# Designing a minibinder against a THAP4-like β-barrel

The target was a THAP4-like heme-binding β-barrel domain-containing protein from Pseudomonadota. Its binding site spanned several strands and their adjoining loops, offering both acidic and hydrophobic side chains to an 83-residue minibinder.

Target sequence: MPIDPIPPALQALAPFVGTWHTTGTVVATSAPYTATDIYEWLPGRHFLLHRWDAAMPEGRSQGIEVIGADDSEGKGGHYTLRSFDDTGKEDTLRAVVDGKAVAFDGEEVRFRGAFNGDETEMSGTWSLQADGSQGWEPWMTVSLRRSA

Starting binder: EYVKGSRSFKVQLLLIKAAKEVKAEGKARGGPDEFTVAFEFRGNPASVRYVKDDDKEASLYITYKNDDGEDEKYLFQLYMPDN

The predicted pose of the binder on its target:
Amino acid sequence: MPIDPIPPALQALAPFVGTWHTTGTVVATSAPYTATDIYEWLPGRHFLLHRWDAAMPEGRSQGIEVIGADDSEGKGGHYTLRSFDDTGKEDTLRAVVDGKAVAFDGEEVRFRGAFNGDETEMSGTWSLQADGSQGWEPWMTVSLRRSA
Amino acid sequence: EYVKGSRSFKVQLLLIKAAKEVKAEGKARGGPDEFTVAFEFRGNPASVRYVKDDDKEASLYITYKNDDGEDEKYLFQLYMPDN
């Protein structure tokens, strides 16, 4: 079978592809965590599969996330993330990838981050929506370093 | 009795509030290896008790009185690796 091209709308996801060693910190407690994050194309390259395996302060966390084009109005760089974890929790986020900038948005959680210049690192902050519309509270900082 | 709630957004917000209250003058009671901070969350009483279990581990015991007047109790454990 010939190698499938990356659809133009999904080309901004290419820098994620690979295996990453992730380190992070829970902002409130300074508790560290680590993870392996793997991104790979599914057959046909219409979806990117993200697998995580994390050593969180409270124990091991594992799951998957499927990333596809957000078909609203033909905008490149906009994606839908659907995740499924080892507690049975499902979640949906919207993503925008613009140059090096990476943003994920949900109703109660968001991520803001960026790739470095050669796309060997991606770092950012997960935040939670504060009670009573008080804005966003930093929850976790993360740094992903490409390991393969 | 305590439920592991570290993946709950409510538990994470309670921890964030507790950390801010520790930094406020006069809010924490106890010593460096065991202290409690009490505060208000969503209009209801809450507290977090920190206990250093050993050089590599600590426990956070969270109590929150919900709108029904019932206590919700959560455990968040911290693992502190060498360096």
């Amino acid at each position: 079978m010939p190698i499938d091209p990356i659809p133009p709308a999904l080309q901004a996801l290419a820098p994620f592809v690979g295996t990453w060693h992730t380190t992070g910190t829970v902002v409130a407690t300074s508790a560290p965590y680590t993870a392996t994050d793997i991104y790979e194309w599914l057959p046909g390259r219409h979806f990117l599969l993200h697998r995580w395996d994390a050593a969180m302060p409270e124990g091991r966390s594992q799951g998957i996330e499927v990333i596809g084009a957000d078909d609203s109005e033909g905008k490149g760089g906009h994606y839908t993330l659907r995740s499924f974890d080892d507690t049975g929790k499902e979640d949906t986020l919207r993503a925008v990838v613009d140059g090096k900038a990476v943003a994920f948005d949900g109703e109660e959680v968001r991520f803001r981050g960026a790739f470095n210049g050669d796309e060997t690192e991606m770092s950012g902050t997960w935040s939670l929506q504060a009670d009573g519309s008080q804005g966003w509270e930093p929850w976790m900082t993360v740094s992903l370093r490409r390991s393969a | 009795e305590y439920v592991k709630g570290s993946r709950s957004f409510k538990v994470q917000l309670l921890l964030i509030k507790a950390a801010k209250e520790v930094k406020a003058e006069g809010k924490a009671r106890g010593g460096p290896d065991e202290f409690t901070v009490a505060f208000e969350f969503r209009g209801n009483p809450a507290s977090v008790r920190y206990v250093k279990d050993d050089d590599k581990e600590a426990s956070l015991y969270i109590t929150y009185k919900n709108d029904d007047g019932e206590d919700e109790k959560y455990l968040f454990q911290l693992y502190m690796p060498d360096n």

All structures and effects on binding described here were computed, not measured. In each round, mutations were made in the best binder so far, the incumbent, and the variant was compared with it.

## Round 1: R7A

R7A was predicted to impair binding severely. In the starting design, the binder's loop residue Arg7 formed salt bridges with target Glu58 and Asp86, hydrogen-bonded to the backbone of Arg60, and lay against Ser61 and Thr87. Alanine offered neither the charge nor the reach for this acidic patch, and no reliable pose emerged.

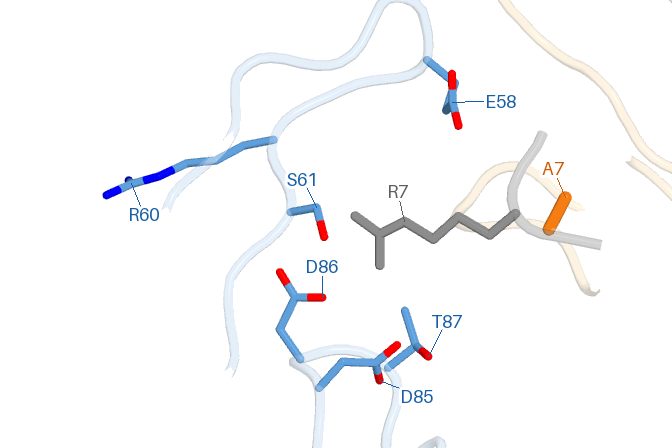
R7A beside target Glu58, Arg60, Ser61 and Asp86, with the old side chain gray, the new one orange and target residues blue. Throughout, dashed lines are the polar contacts of just the one model drawn; the description keeps to bonds found in a majority of the models.

## Round 2: Q12I

The complex bearing Q12I was likely far looser than the incumbent's. Gln12, in the binder's first helix, both rested on target Trp139 and hydrogen-bonded to it. The variant could not be placed with confidence, suggesting that a branched hydrocarbon was no substitute for the polar amide.

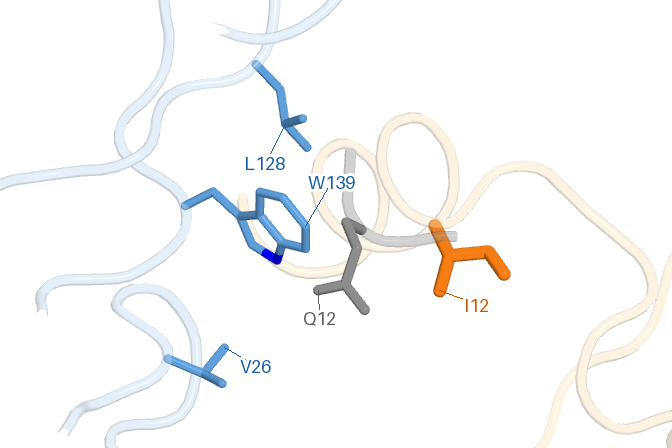
Q12I, laid onto the earlier pose, near target Val26, Leu128 and Trp139.

## Round 3: R7A+L15F

R7A+L15F gave what was likely a much poorer binder. Arg7's salt bridges were again removed, while helix residue Leu15 had no steady target contact to lose. The pose was uncertain, as with R7A alone, so little could be learned about Phe15.

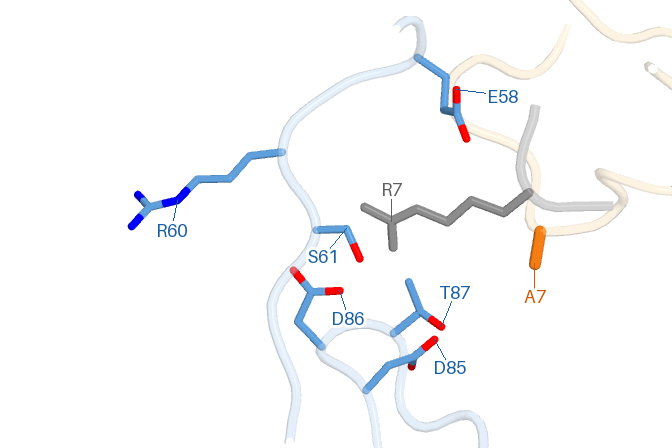
R7A near target Glu58, Arg60, Asp85 and Asp86.

## Round 4: L13F+A19S

Once L13F+A19S was introduced, predicted binding became far weaker. In the binder's first helix, Leu13 had packed against target Leu128, and Ala19 against target Ala28. No dependable pose remained. Extra bulk at the first contact or polarity at the second could have been responsible.

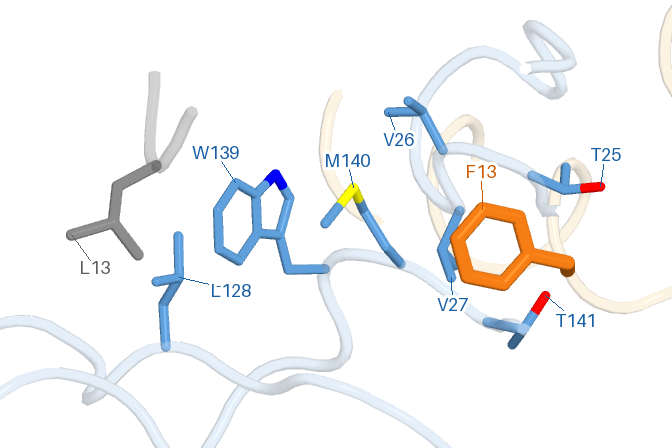
L13F, laid onto the earlier pose, near target Val26, Leu128 and Trp139.

## Round 5: A19E

A19E was expected to weaken binding greatly, and left the binder without a convincing pose. The small nonpolar contact between binder Ala19 and target Ala28 was presumably a poor place for a longer, charged side chain.

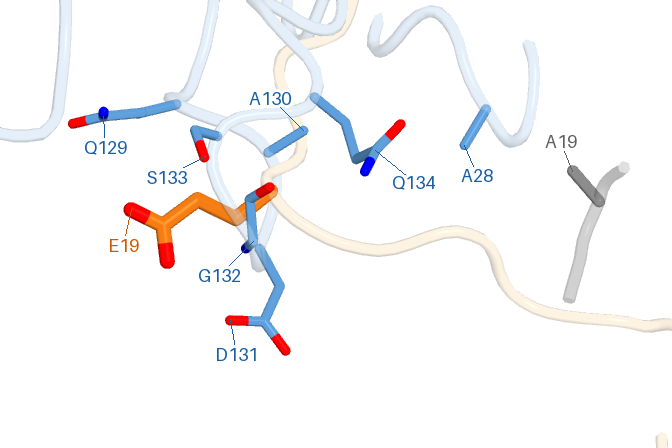
A19E, laid onto the earlier pose, near target Ala28, Ala130 and Asp131.

## Round 6: L60Q

With L60Q, the complex was likely much looser. Leu60, in the binder's third strand, made no steady target contact, so the interface did not explain why the pose became uncertain. A polar replacement may have disturbed the binder's own packing.

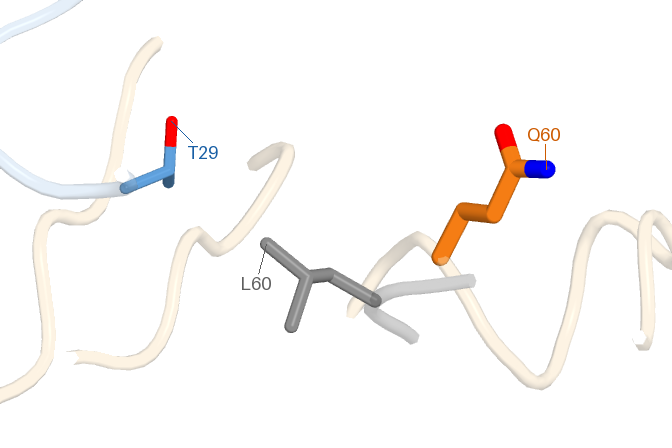
L60Q, laid onto the earlier pose, with target Thr29.

## Round 7: R7N+F9L

R7N+F9L produced what was likely a far better binder, which became the incumbent. Asn7 gave up the arginine's salt bridges and only grazed target Ser61. In the first helix, Phe9 had contacted target Glu108, Val109, Leu128 and Trp139, whereas Leu9 packed against Trp139.

Elsewhere, binder Tyr79 gained a backbone-to-backbone hydrogen bond with target Thr29 and packed against Ser30. The binder may have settled differently, bringing its fourth strand closer, although this round alone could not apportion the credit.

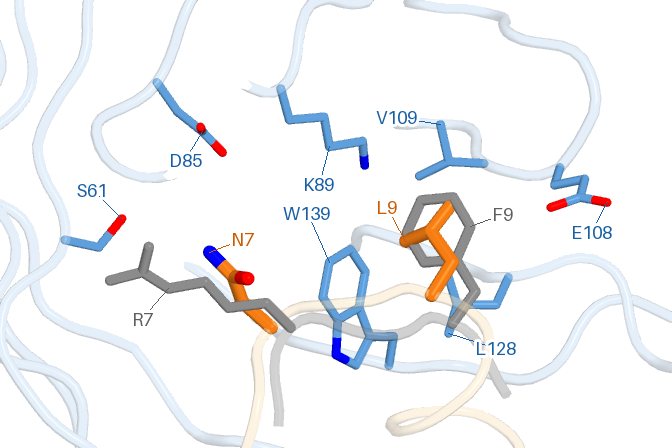
R7N+F9L with target Ser61, Asp85, Val109, Leu128 and Trp139.

## Round 8: N7R

Once N7R was introduced, the binder became tighter in the prediction, and the mutation was carried forward. Where Asn7 had merely brushed target Ser61, Arg7 hydrogen-bonded to it, packed against it and Glu58, and formed salt bridges with Asp85 and Asp86. Binder Leu9 gained contact with target Val109, while binder Phe76 lost contact with Glu58.

The new incumbent differed from the start only by F9L. The previous round's gain could therefore be assigned to leucine, which apparently fitted the hydrophobic patch better than the bulkier phenylalanine.

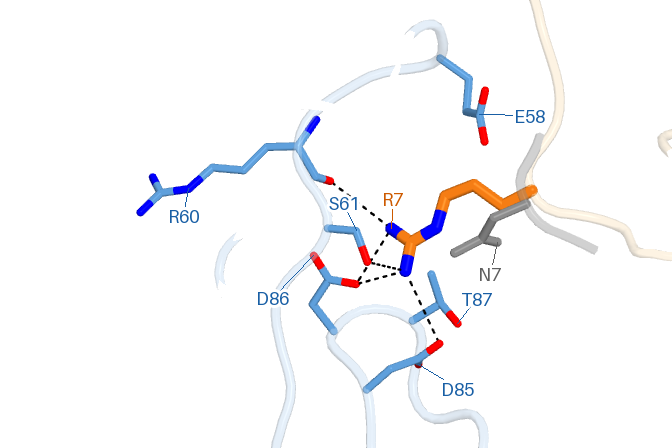
N7R among target Glu58, Ser61, Asp85 and Asp86.

## Round 9: L13V+L15F

L13V+L15F was predicted to weaken binding sharply. Binder Leu13 had touched target Leu128 and Gln129, while Val13 touched Leu128 and Asp131. Position 15 now lay against target Thr29, whether leucine or phenylalanine.

Binder Phe41 and Arg42 gained contacts with target Asp131, but Leu9 lost target Val109 and Leu128, and Ala19 lost target Ala28. This suggested that the helix had shifted off its hydrophobic seat, though neither mutation could be singled out.

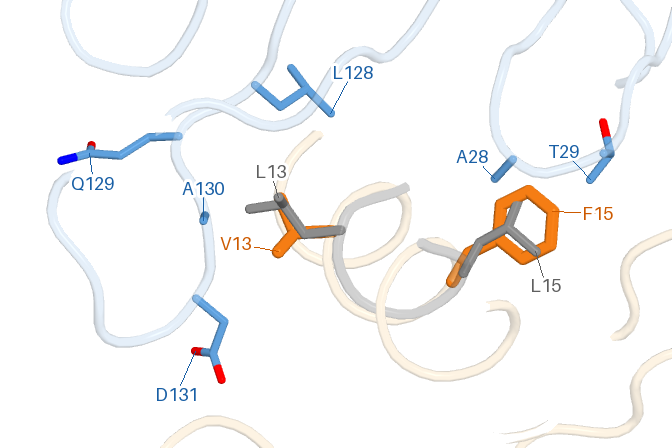
L13V+L15F near target Thr29, Leu128, Gln129 and Asp131.

## Round 10: Y2F+F41H

The complex bearing Y2F+F41H was likely no different in strength from the incumbent's. Binder positions 2, in a loop, and 41, in the first strand, lacked steady target contacts both before and after.

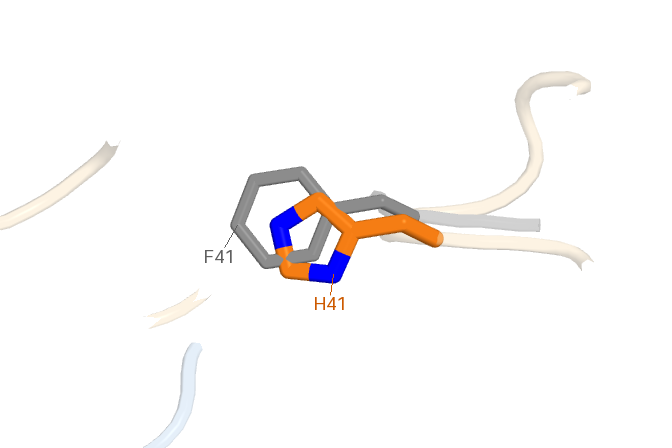
F41H, with no target residue close enough to be drawn.

## Round 11: L9V

L9V made for what was likely a far poorer binder. Leu9 had nestled against target Val109, Leu128 and Trp139, but valine yielded no trustworthy pose. Being shorter and β-branched, it may have underfilled the patch and suited the helix less well. Of the three side chains tried here, the intermediate size fared best.

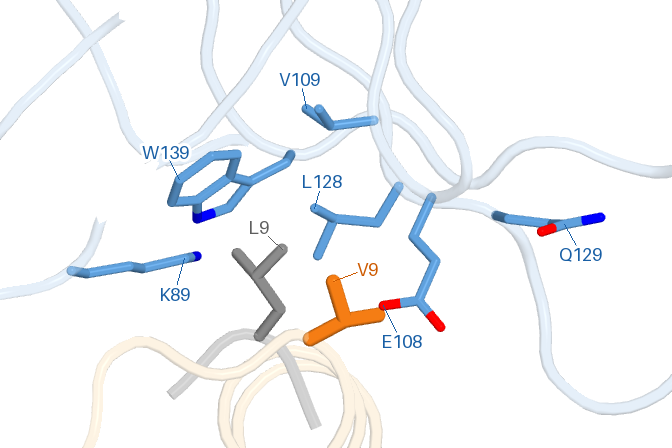
L9V facing target Val109, Leu128 and Trp139.

## Round 12: A19V

With A19V, predicted binding became neither tighter nor weaker. Binder Val19 rested on target Ala28 just as alanine had. This contact seemed to accept a slightly larger nonpolar group without rewarding it, and alanine was retained.

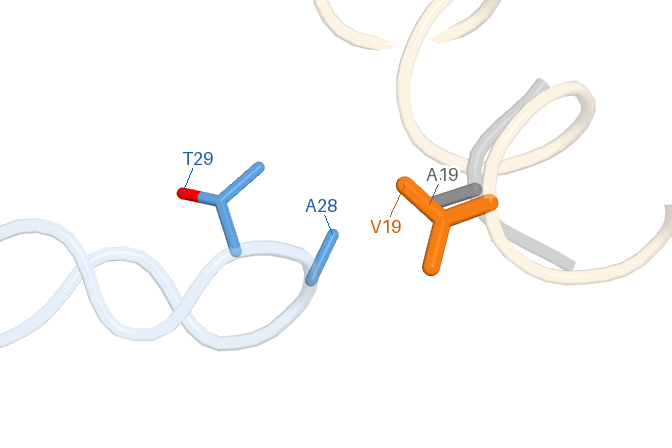
A19V beside target Ala28 and Thr29.

## Round 13: D82A

D82A made no appreciable difference to predicted binding. Neither aspartate nor alanine at this loop position near the binder's C-terminus steadily engaged the target, so removing the charge cost no contact.

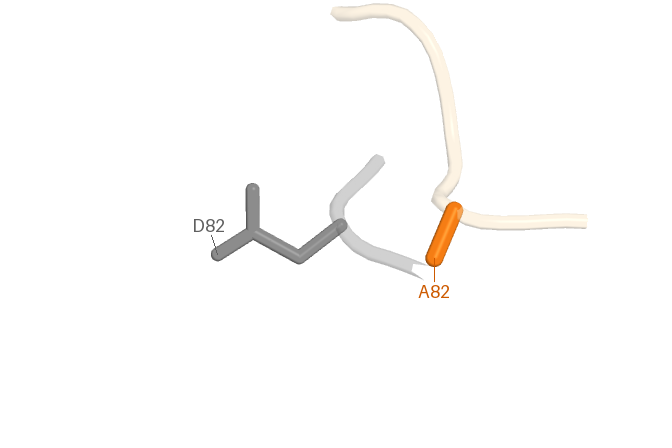
D82A, with no target residue within drawing range.

## Round 14: F41H

The complex with F41H was likely about as tight as the incumbent's. Binder Phe41 had no steady partner on the target, and His41 only skimmed target Asp131, apparently too lightly to matter.

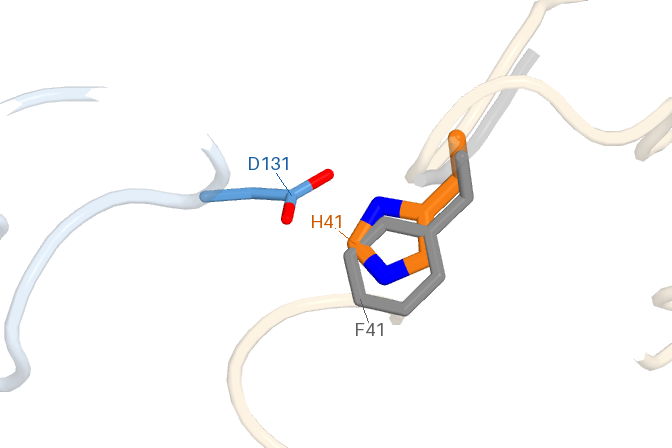
F41H near target Asp131.

## Round 15: A19V+F41H

A19V+F41H left the binder likely on par with the incumbent. Val19 kept the contact with target Ala28, and His41 made no steady one. Binder Leu9 lost its contact with target Val109 at no evident cost. Two individually neutral mutations thus stayed neutral together.

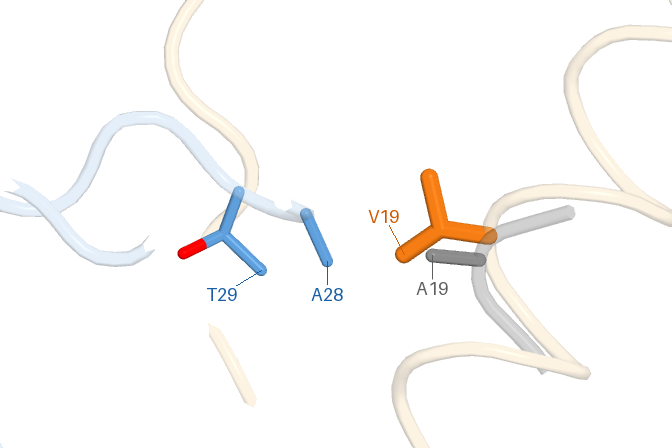
A19V with target Ala28 and Thr29.

## Round 16: K20R

Once K20R was introduced, predicted affinity remained about the same. Lys20, in the binder's first helix, formed a salt bridge with target Glu137, and arginine preserved it. Either positive side chain appeared to serve.

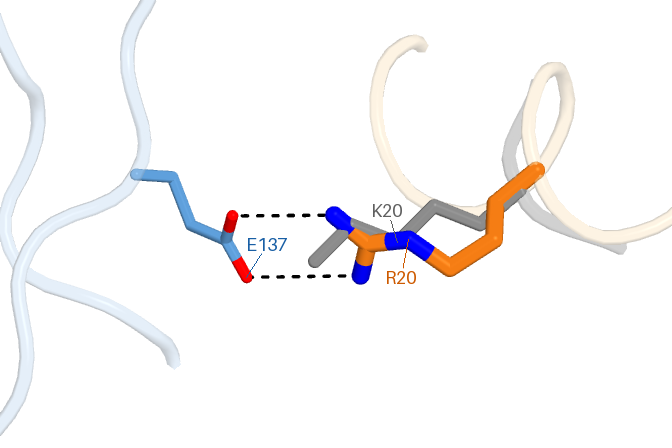
K20R opposite target Glu137.

## Round 17: A28R

A28R was expected to leave binding essentially unchanged. The binder's own Ala28, farther along the first helix, had no steady target contact, and even the long arginine found none.

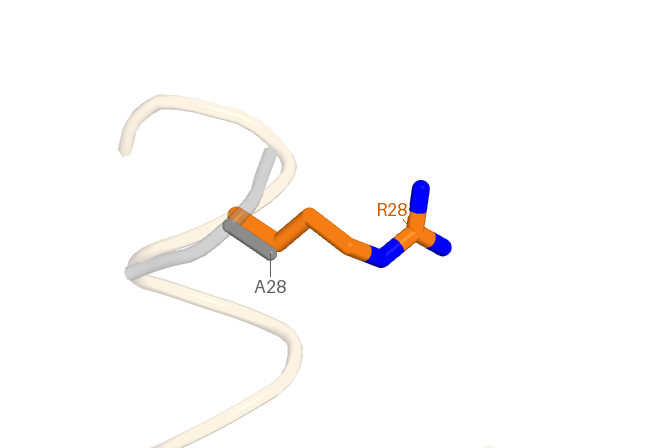
Binder mutation A28R, with no target residue near enough to be drawn.

## Round 18: Y2F

The complex bearing Y2F was likely comparable to the incumbent's. Neither ring at this binder loop position steadily touched the target, so the tyrosine hydroxyl appeared dispensable.

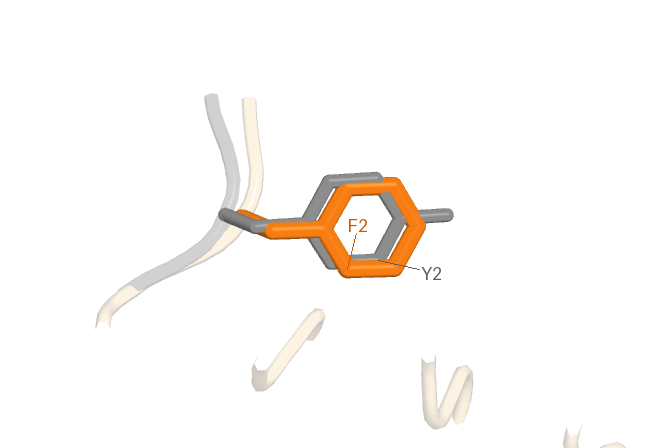
Y2F, with no target residue close enough to appear.

## Round 19: R7L+Q77K

R7L+Q77K gave what was likely a poorer binder. Leu7 packed against target Met56 but surrendered arginine's salt bridges to Asp85 and Asp86 and its hydrogen bond to Ser61. Binder Leu9 also lost target Val109. Position 77, in the fourth strand, only grazed target Thr29 as either glutamine or lysine. The lost arginine was the more plausible cause, although the two mutations were not separated.

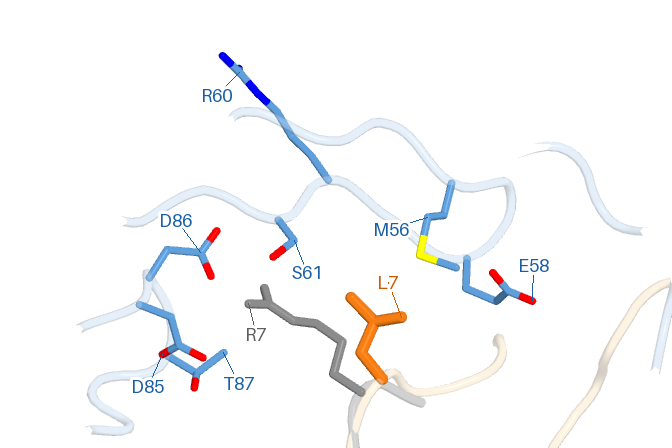
R7L near target Met56, Glu58, Ser61, Asp85 and Asp86.

## The final design

The best design was the incumbent from round 8, carrying F9L as its only net mutation. It had a confidently modelled interface and was predicted to bind far better than the starting binder.

Final binder: EYVKGSRSLKVQLLLIKAAKEVKAEGKARGGPDEFTVAFEFRGNPASVRYVKDDDKEASLYITYKNDDGEDEKYLFQLYMPDN

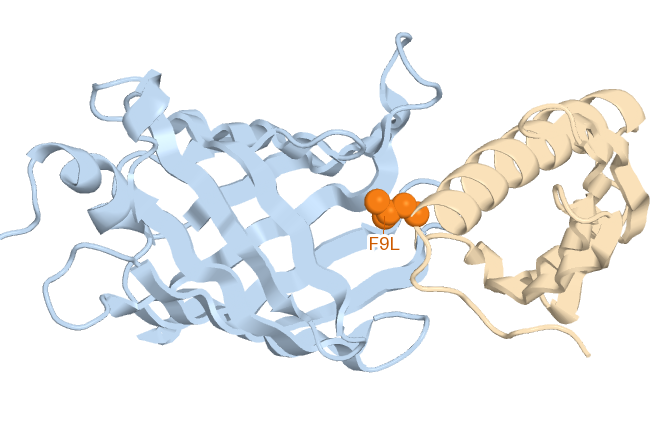
The whole final complex, with the target pale blue, the binder pale orange and the side chain changed by F9L as orange spheres.

## What the target wants from a binder

The predictions favored a mid-sized hydrophobic residue at binder position 9, against target Val109, Leu128 and Trp139, where leucine surpassed both phenylalanine and valine. They favored arginine at position 7, reaching target Asp85, Asp86 and Ser61, and glutamine at position 12, hydrogen-bonding to Trp139. Position 19 suited a small nonpolar residue against target Ala28, and position 20 accepted either lysine or arginine opposite Glu137.

Binder Leu13, Leu15 and Ile16 completed the helical face, while Leu78 and Tyr79 met the target around Thr29, the latter through a backbone hydrogen bond. None of these was mutated alone at the final interface, so their preferences were less certain. The mutations tried at binder positions 2, 28, 41 and 82 had little predicted effect.

The predictions argued against removing the charge at position 7, shortening Leu9, putting isoleucine at 12 or glutamate at 19, and the paired substitutions involving Leu13. They also disfavored making Leu60 polar, even though it had no steady contact with the target.